The target is a bacterial protein containing a polymerase nucleotidyl transferase domain. The site is a largely hydrophobic stretch of helix and the loops beside it, and the binder is a 124-residue nanobody, numbered sequentially along its chain. All structures and binding effects described here were computed, not measured.

Target sequence: MLSLNIDRKSLEKICKDNQVEFLGVFGSVARGEDKPESDVDLLVRFAPDSRGGLFQLVIMESDLELLLGRKVDLLTEGFLSKYFRDEVVAEAKPIYVKTE

Starting nanobody: QVQLQESGGGLEQAGDSLRLSCAASGLTGSRIDSGWFRQAPGKEREFVAYISDDSSVTYYTNSVKGRFTISRDNAKNTVYLQMNSLKPEDTAVYYCAREAFYYGYGGYSYEEYWGQGTQVTVSS

Here is the predicted structure of the unmutated complex.
């Protein structure tokens, strides 16, 4: 079980507004090794018809920081190096998956 | 070739106001979203403000809400950041960023363009 306190309605709204297919936690929080002040590493996958781009990512990151009350590092799979990508995808624990 | 030119930076006292400008040349695209980032010494670059292509949506990082206003002048291809009630914590190099989206055969693509930055220093 993840240690994060998450308002599910707010999380769902952020993800739906950004056309997110998957949002998962990785890194120290996913392994249960985080401290209260640790950054939260999140992996996001957007729908193919999503606009994408720099501003969508940084704005969504800011919204998630407000929701979680902690600094967030929001990353896409394409941003990860080849070696880290497979490990991060395998480690990631979903907190949102699009259902419809 | 696309070029972004920031101007308007300088040394100010706390409580003062300053207006940054970002003029673009050669910038084309179906839609162009614009914004400002800043980087304080020893810190990572952080998002400050965003304005959509049609100016219908603006967004600000929490630390500047109510003090900073982003705007644009399409005739001059220029984006502005009006910075009121400046604080020492606003001291940073401010970067203009533009994101141009291109729609055509084979789908959709985009390009990011960045200025070289303009220094803002706020003394207490």
């Amino acid at each position: 079980m993840l240690s994060l306190n998450i308002d599910r309605k707010s999380l769902e709204k952020i993800c739906k507004d950004n056309q997110v297919e998957f949002l998962g936690v990785f890194g120290s929080v996913a392994r249960g090794e985080d401290k209260p002040e640790s950054d939260v590493d999140l992996l996001v996958r957007f729908a193919p018809d999503s606009r994408g781009g720099l501003f969508q990512l940084v704005i969504m990151e800011s919204d998630l920081e407000l929701l979680l009350g902690r600094k967030v590092d929001l990353l896409t799979e394409g941003f990860l190096s080849k070696y880290f990508r497979d490990e991060v995808v395998a480690e990631a624990k979903p907190i949102y998956v699009k259902t419809e | 070739q696309v070029q972004l030119q920031e101007s308007g930076g300088g040394l100010e006292q706390a409580g003062d106001s300053l207006r940054l400008s970002c003029a673009a040349s050669g910038l084309t695209g179906s839609r162009i979203d614009s914004g400002w980032f800043r980087q304080a010494p020893g810190k990572e670059r952080e998002f400050v403000a965003y304005i959509s292509d049609d100016s219908s949506v603006t967004y600000y990082t929490n630390s500047v809400k109510g003090r900073f206003t982003i705007s644009r002048d399409n005739a001059k291809n220029t984006v502005y950041l009006q910075m009121n009630s400046l604080k020492p914590e606003d001291t940073a190099v401010y970067y203009c960023a533009r994101e141009a989206f291109y729609y055509g055969y084979g789908g959709y693509s985009y390009e990011e363009y960045w200025g070289q930055g303009t220094q803002v220093t706020v003394s207490s």

The target's helical surface offered Leu54, Phe55, Val58, Ile59 and Leu66, along with polar Ser62 and Asp63. Its loops added Arg51, Gly52, Gly53 and Lys71. Each trial altered the incumbent, the best nanobody so far.

The first trial combined G35N in CDR1 with E99D in CDR3. Gly35 had grazed the target's Phe55, while Glu99 lay against Gly53, Leu54 and Phe55 and hydrogen-bonded to the Leu54 backbone. The variant ranked worse. Asp99 kept that bond but left Phe55, and the pose shifted, breaking the salt bridge from binder Asp33 to target Arg51. Either substitution could have been responsible.

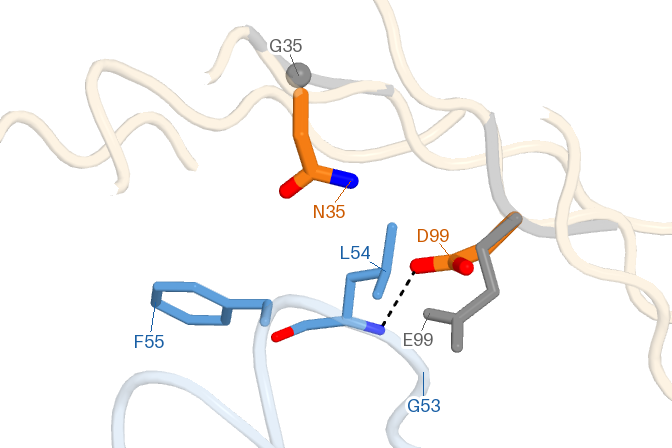
G35N and E99D near target Gly53, Leu54 and Phe55, with old side chains in gray, new ones in orange and target residues in blue. Throughout, dashed lines are the polar contacts of just the one model drawn; a bond that most other predictions lack is treated as absent in the text.

Next came Y50K and Y59F, both in CDR2. Tyr50 had rested on the target's Phe55 and Ile59 and hydrogen-bonded to Arg51; Tyr59 touched Ile59 and hydrogen-bonded to Ser62 and Asp63. This was a far poorer predicted binder, with no reliable pose. Lysine plausibly suited neither the hydrophobic patch nor the nearby arginine, and phenylalanine lacked the hydroxyl for polar contacts.

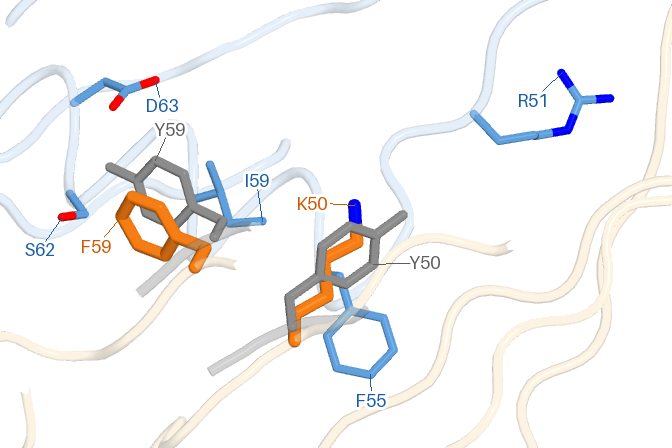
Y50K and Y59F with target Arg51, Phe55, Ile59, Ser62 and Asp63.

Y50L replaced the same Tyr50, while E112F changed a CDR3 glutamate lying against target Leu54. The pair ranked far worse and could not be placed with confidence. Hydrophobic side chains alone were evidently not enough, perhaps because their shapes fitted poorly.

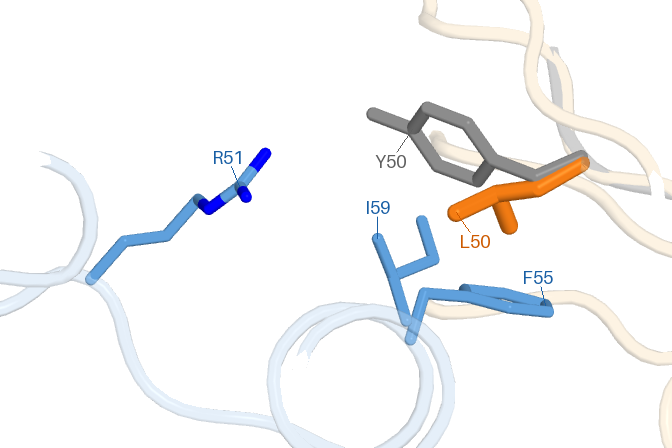
Y50L overlaid on the earlier pose, beside target Arg51, Phe55 and Ile59.

S34N altered a CDR1 serine that only brushed target Phe55, and Y59F again removed the hydroxyl facing Ser62 and Asp63. The result ranked worse, with an uncertain pose. Losing those hydrogen bonds may have hurt, though Asn34 could also have contributed.

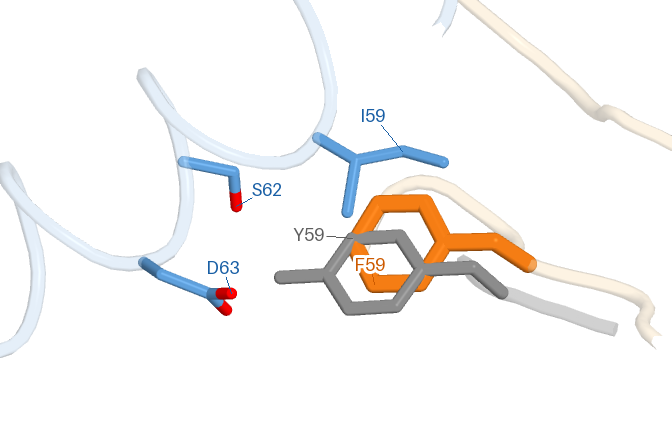
Y59F with target Ile59, Ser62 and Asp63.

G35F and Y50W enlarged two residues bordering target Phe55. Together they made a far poorer predicted binder, and no dependable pose emerged. Crowding around the target's ring was a likely cause.

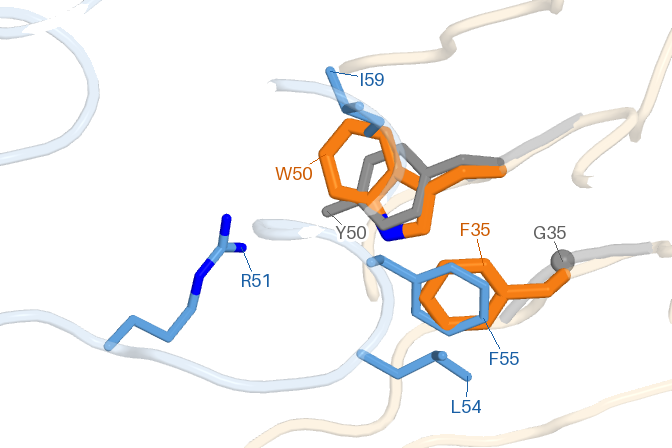
G35F and Y50W overlaid on the earlier pose, near target Arg51, Leu54, Phe55 and Ile59.

Y50N was then paired with Y110F, which changed a CDR3 tyrosine resting on target Gly53. This variant ranked worse. Phe110 kept its contact, but Asn50 reached only Phe55, and the Asp33 salt bridge and the bond from Tyr59 to Asp63 disappeared. A short side chain at 50 probably left the helix less well covered.

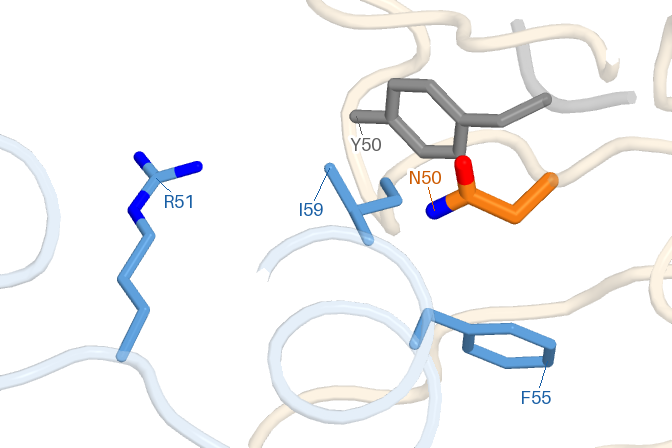
Y50N with target Arg51, Phe55 and Ile59.

The following trial made Y50R and Y108R. In CDR3, Tyr108 had leaned on target Arg51 and hydrogen-bonded to its backbone. The design was a poorer predicted binder. Arg50 held Phe55 but lost Ile59 and Arg51, while Arg108 put a positive charge beside Arg51, probably repelling it.

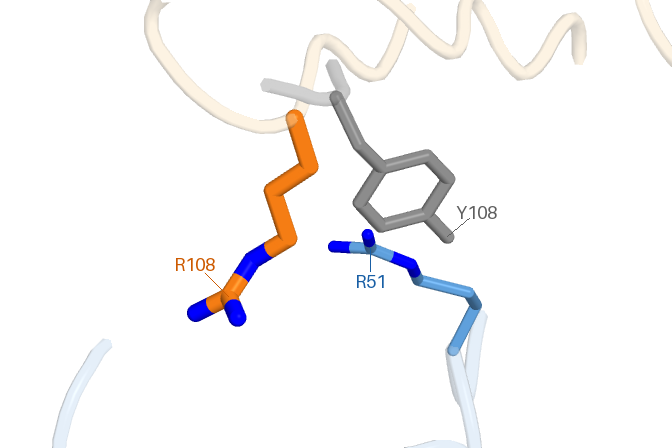
Y108R beside target Arg51, with the old binder overlaid on the new pose.

D33S and E99P replaced two acids: Asp33 in CDR1, which paired with target Arg51 and touched Phe55, and Glu99, which bonded to the Leu54 backbone. The variant ranked far worse, without a credible pose. Serine cannot form a salt bridge and proline cannot supply glutamate's side-chain hydrogen bond, so two anchors may have gone at once.

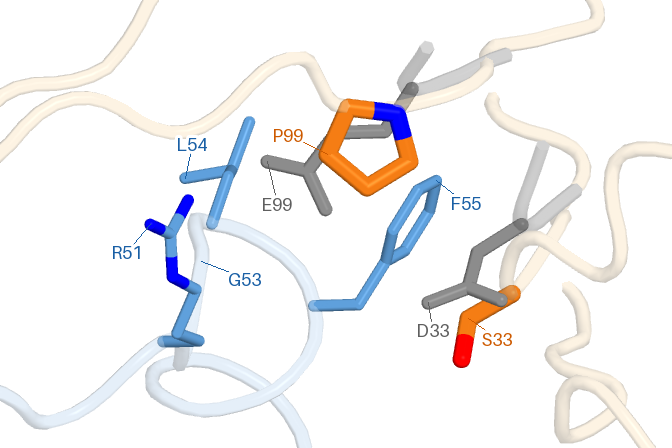
D33S and E99P with target Arg51, Gly53, Leu54 and Phe55.

D33E lengthened the acid facing target Arg51, and E112N shortened and neutralized the residue against Leu54. This design ranked better and became the incumbent. Glu33 retained the salt bridge and the Phe55 contact, while Asn112 only skimmed Leu54. Extra reach may have eased the charge pairing, or removing a charge beside leucine may have helped.

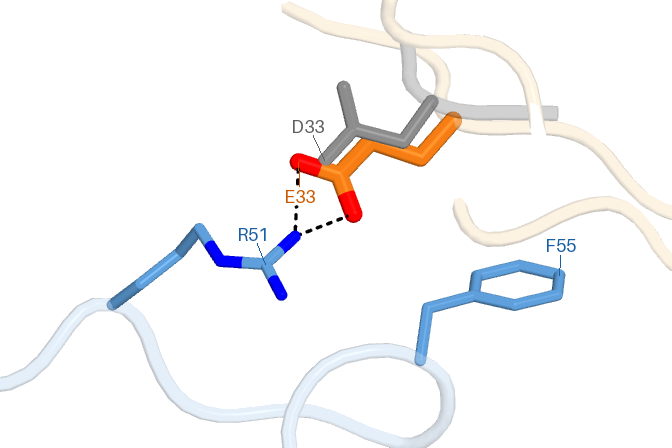
D33E with target Arg51 and Phe55.

On that background came G35D and Y59W. Gly35 still grazed target Phe55, and Tyr59 lay against Ile59 and Asp63, hydrogen-bonding to the latter. The combination was a far poorer predicted binder with no trustworthy pose. A charge in the tight space beside Phe55 could explain this, as could the larger ring.

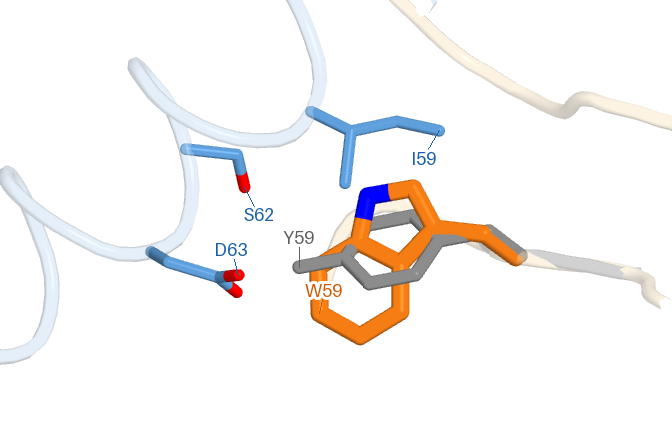
Y59W overlaid on the earlier pose, with target Ile59, Ser62 and Asp63.

E33I and N112Y revisited the new partner of target Arg51 and the asparagine at the edge of Leu54. They ranked far worse, leaving the pose unresolved. Position 33 had again lost its acid, and 112 had again gained a ring; either might have been costly.

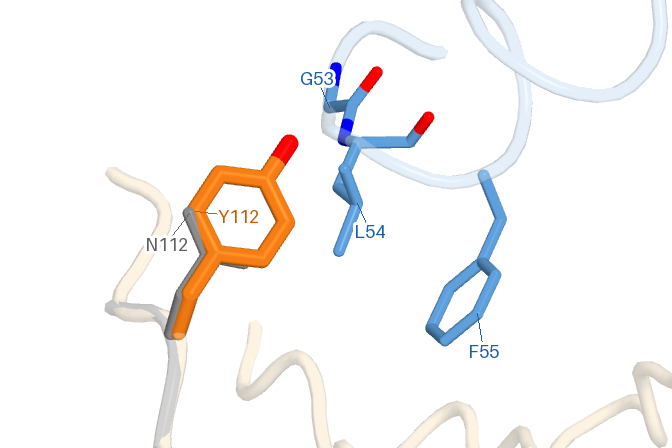
N112Y overlaid on the earlier pose, near target Gly53, Leu54 and Phe55.

Y59W returned with Y108E, at a tyrosine now only lightly touching target Ser50 and Arg51. The variant ranked about the same and was not kept. Trp59 sat on Ile59 and Ser62 without hydrogen bonds, and Glu108 formed no salt bridge. A large ring could apparently stand in for Tyr59, which cast suspicion on G35D in the earlier pairing.

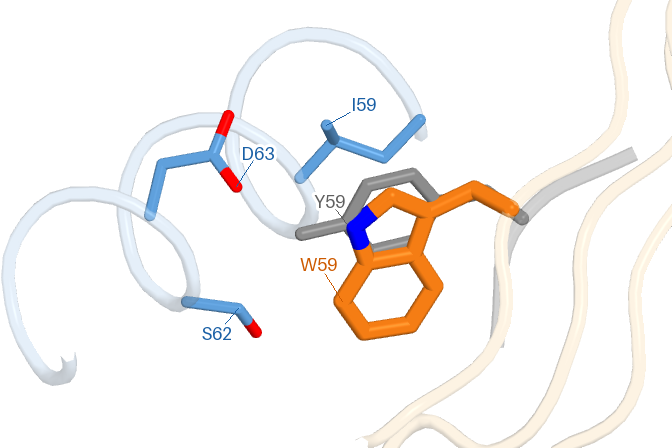
Y59W with target Ile59, Ser62 and Asp63.

V57S in CDR2 and Y105G in CDR3 changed residues with no persistent hold on the target. The result was a better predicted binder and took over as incumbent. Neither new residue made steady contact, but binder Phe47 gained target Phe55 and binder Phe101 gained Gly52, while a salt bridge from binder Glu44 to target Lys71 was lost. The contacts gave no clear explanation; the effect was presumably indirect.

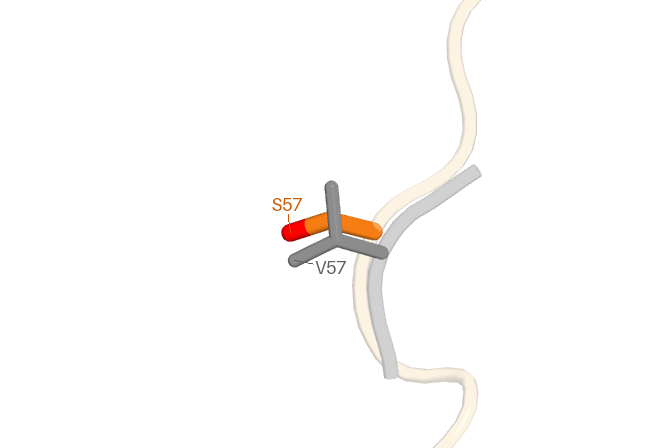
V57S, with no target residue close enough to be drawn.

E99D and Y110H changed the binder residues at the target's Leu54 backbone and Gly53, respectively. The ranking was essentially unchanged, so the incumbent stayed. Asp99 preserved the backbone hydrogen bond and His110 still covered Gly53. Either acid seemed able to serve at 99, making G35N the likelier problem in the first trial.

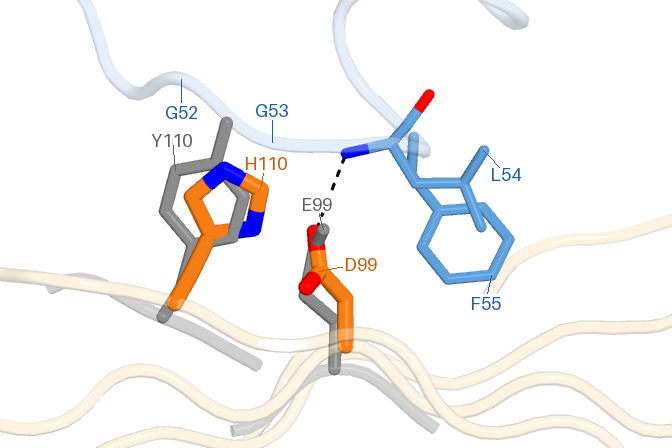
E99D and Y110H with target Gly52, Gly53, Leu54 and Phe55.

Y59P and Y108S came next. In this incumbent, Tyr59 touched target Ile59 and hydrogen-bonded to Ser62 and Asp63, while Tyr108 bonded to the backbone of Ser50 and Arg51. The variant ranked worse. Pro59 retained only Ile59 and Ser108 lost steady contact, suggesting that these small residues lacked the necessary reach.

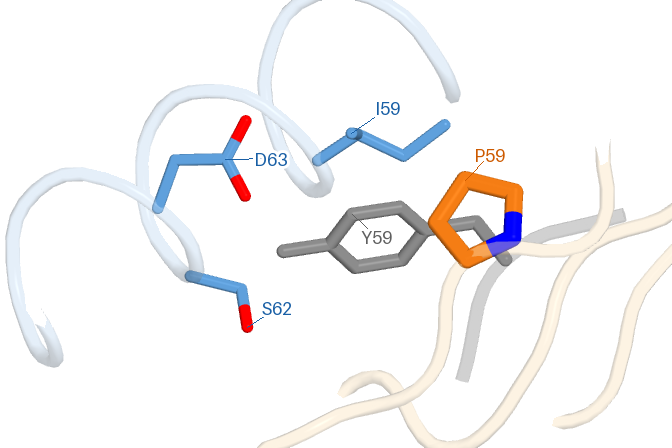
Y59P with target Ile59, Ser62 and Asp63.

R31D reversed a CDR1 charge that just reached target Arg51, and S52N changed a CDR2 serine with no lasting contact. This pair ranked better and was carried forward. Asp31 formed a salt bridge to Arg51, while Asn52 stayed clear of the target. Binder Phe101 and Tyr108 settled against Arg51, and the bridge from Glu44 to Lys71 returned, although Tyr50 lost its hydrogen bond. Turning repulsion into attraction was the likeliest reason, but R31D was not tested alone.

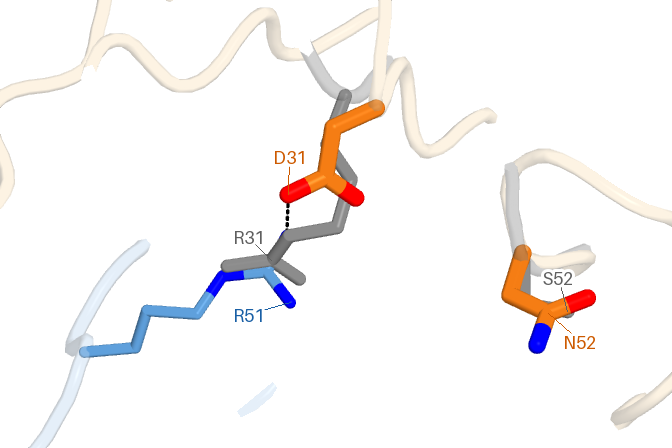
R31D and S52N with target Arg51.

I32V trimmed a CDR1 residue without steady target contact, and Y110S removed the ring lying on target Gly52 and Gly53. The variant ranked level with the incumbent and was set aside. Ser110 lost both contacts while binder Asn112 moved against Leu54, so that ring appeared dispensable.

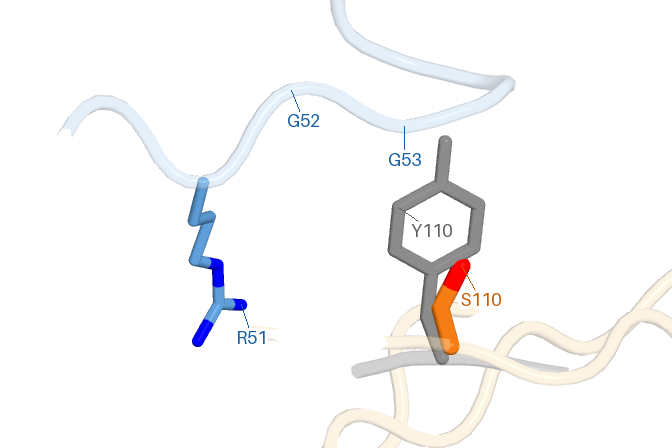
Y110S with target Arg51, Gly52 and Gly53.

The best design overall carried R31D, D33E, S52N, V57S, Y105G and E112N. It was a far better predicted binder than the starting nanobody, and its modelled interface was moderately confident.

Final nanobody: QVQLQESGGGLEQAGDSLRLSCAASGLTGSDIESGWFRQAPGKEREFVAYINDDSSSTYYTNSVKGRFTISRDNAKNTVYLQMNSLKPEDTAVYYCAREAFYYGGGGYSYENYWGQGTQVTVSS

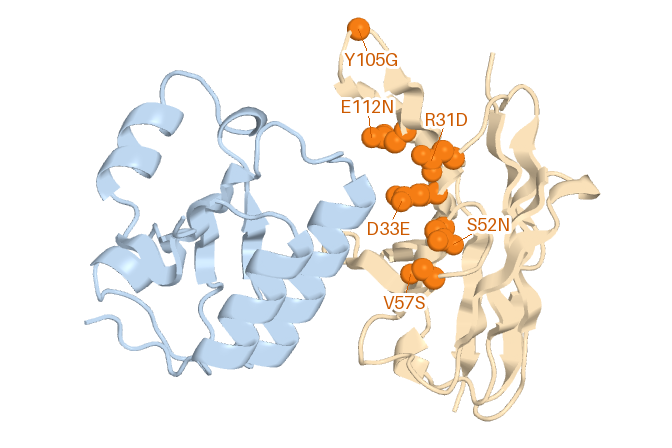
The final complex, with the target in pale blue, the binder in pale orange and the changed side chains as orange spheres.

For this target, the predictions favor acids at binder positions 31 and 33 facing Arg51, with no positive charge nearby at 108. They also favor aromatic cover for the target's Leu54, Phe55, Val58 and Ile59. Framework Phe37, Phe47 and Trp114, which were never varied, supplied it together with Tyr50, and every variant that replaced Tyr50 ranked lower. Position 59 suited tyrosine, which hydrogen-bonded to Ser62 and Asp63, though tryptophan was tolerated in one pairing. Position 99 suited an acid that could reach the Leu54 backbone, while 110 was permissive.

The predictions argue against filling the space at Gly35, removing the acid at 33, putting proline at 59 or 99, or adding a ring at 112. Because all substitutions were tried in pairs, each of these preferences remains an inference.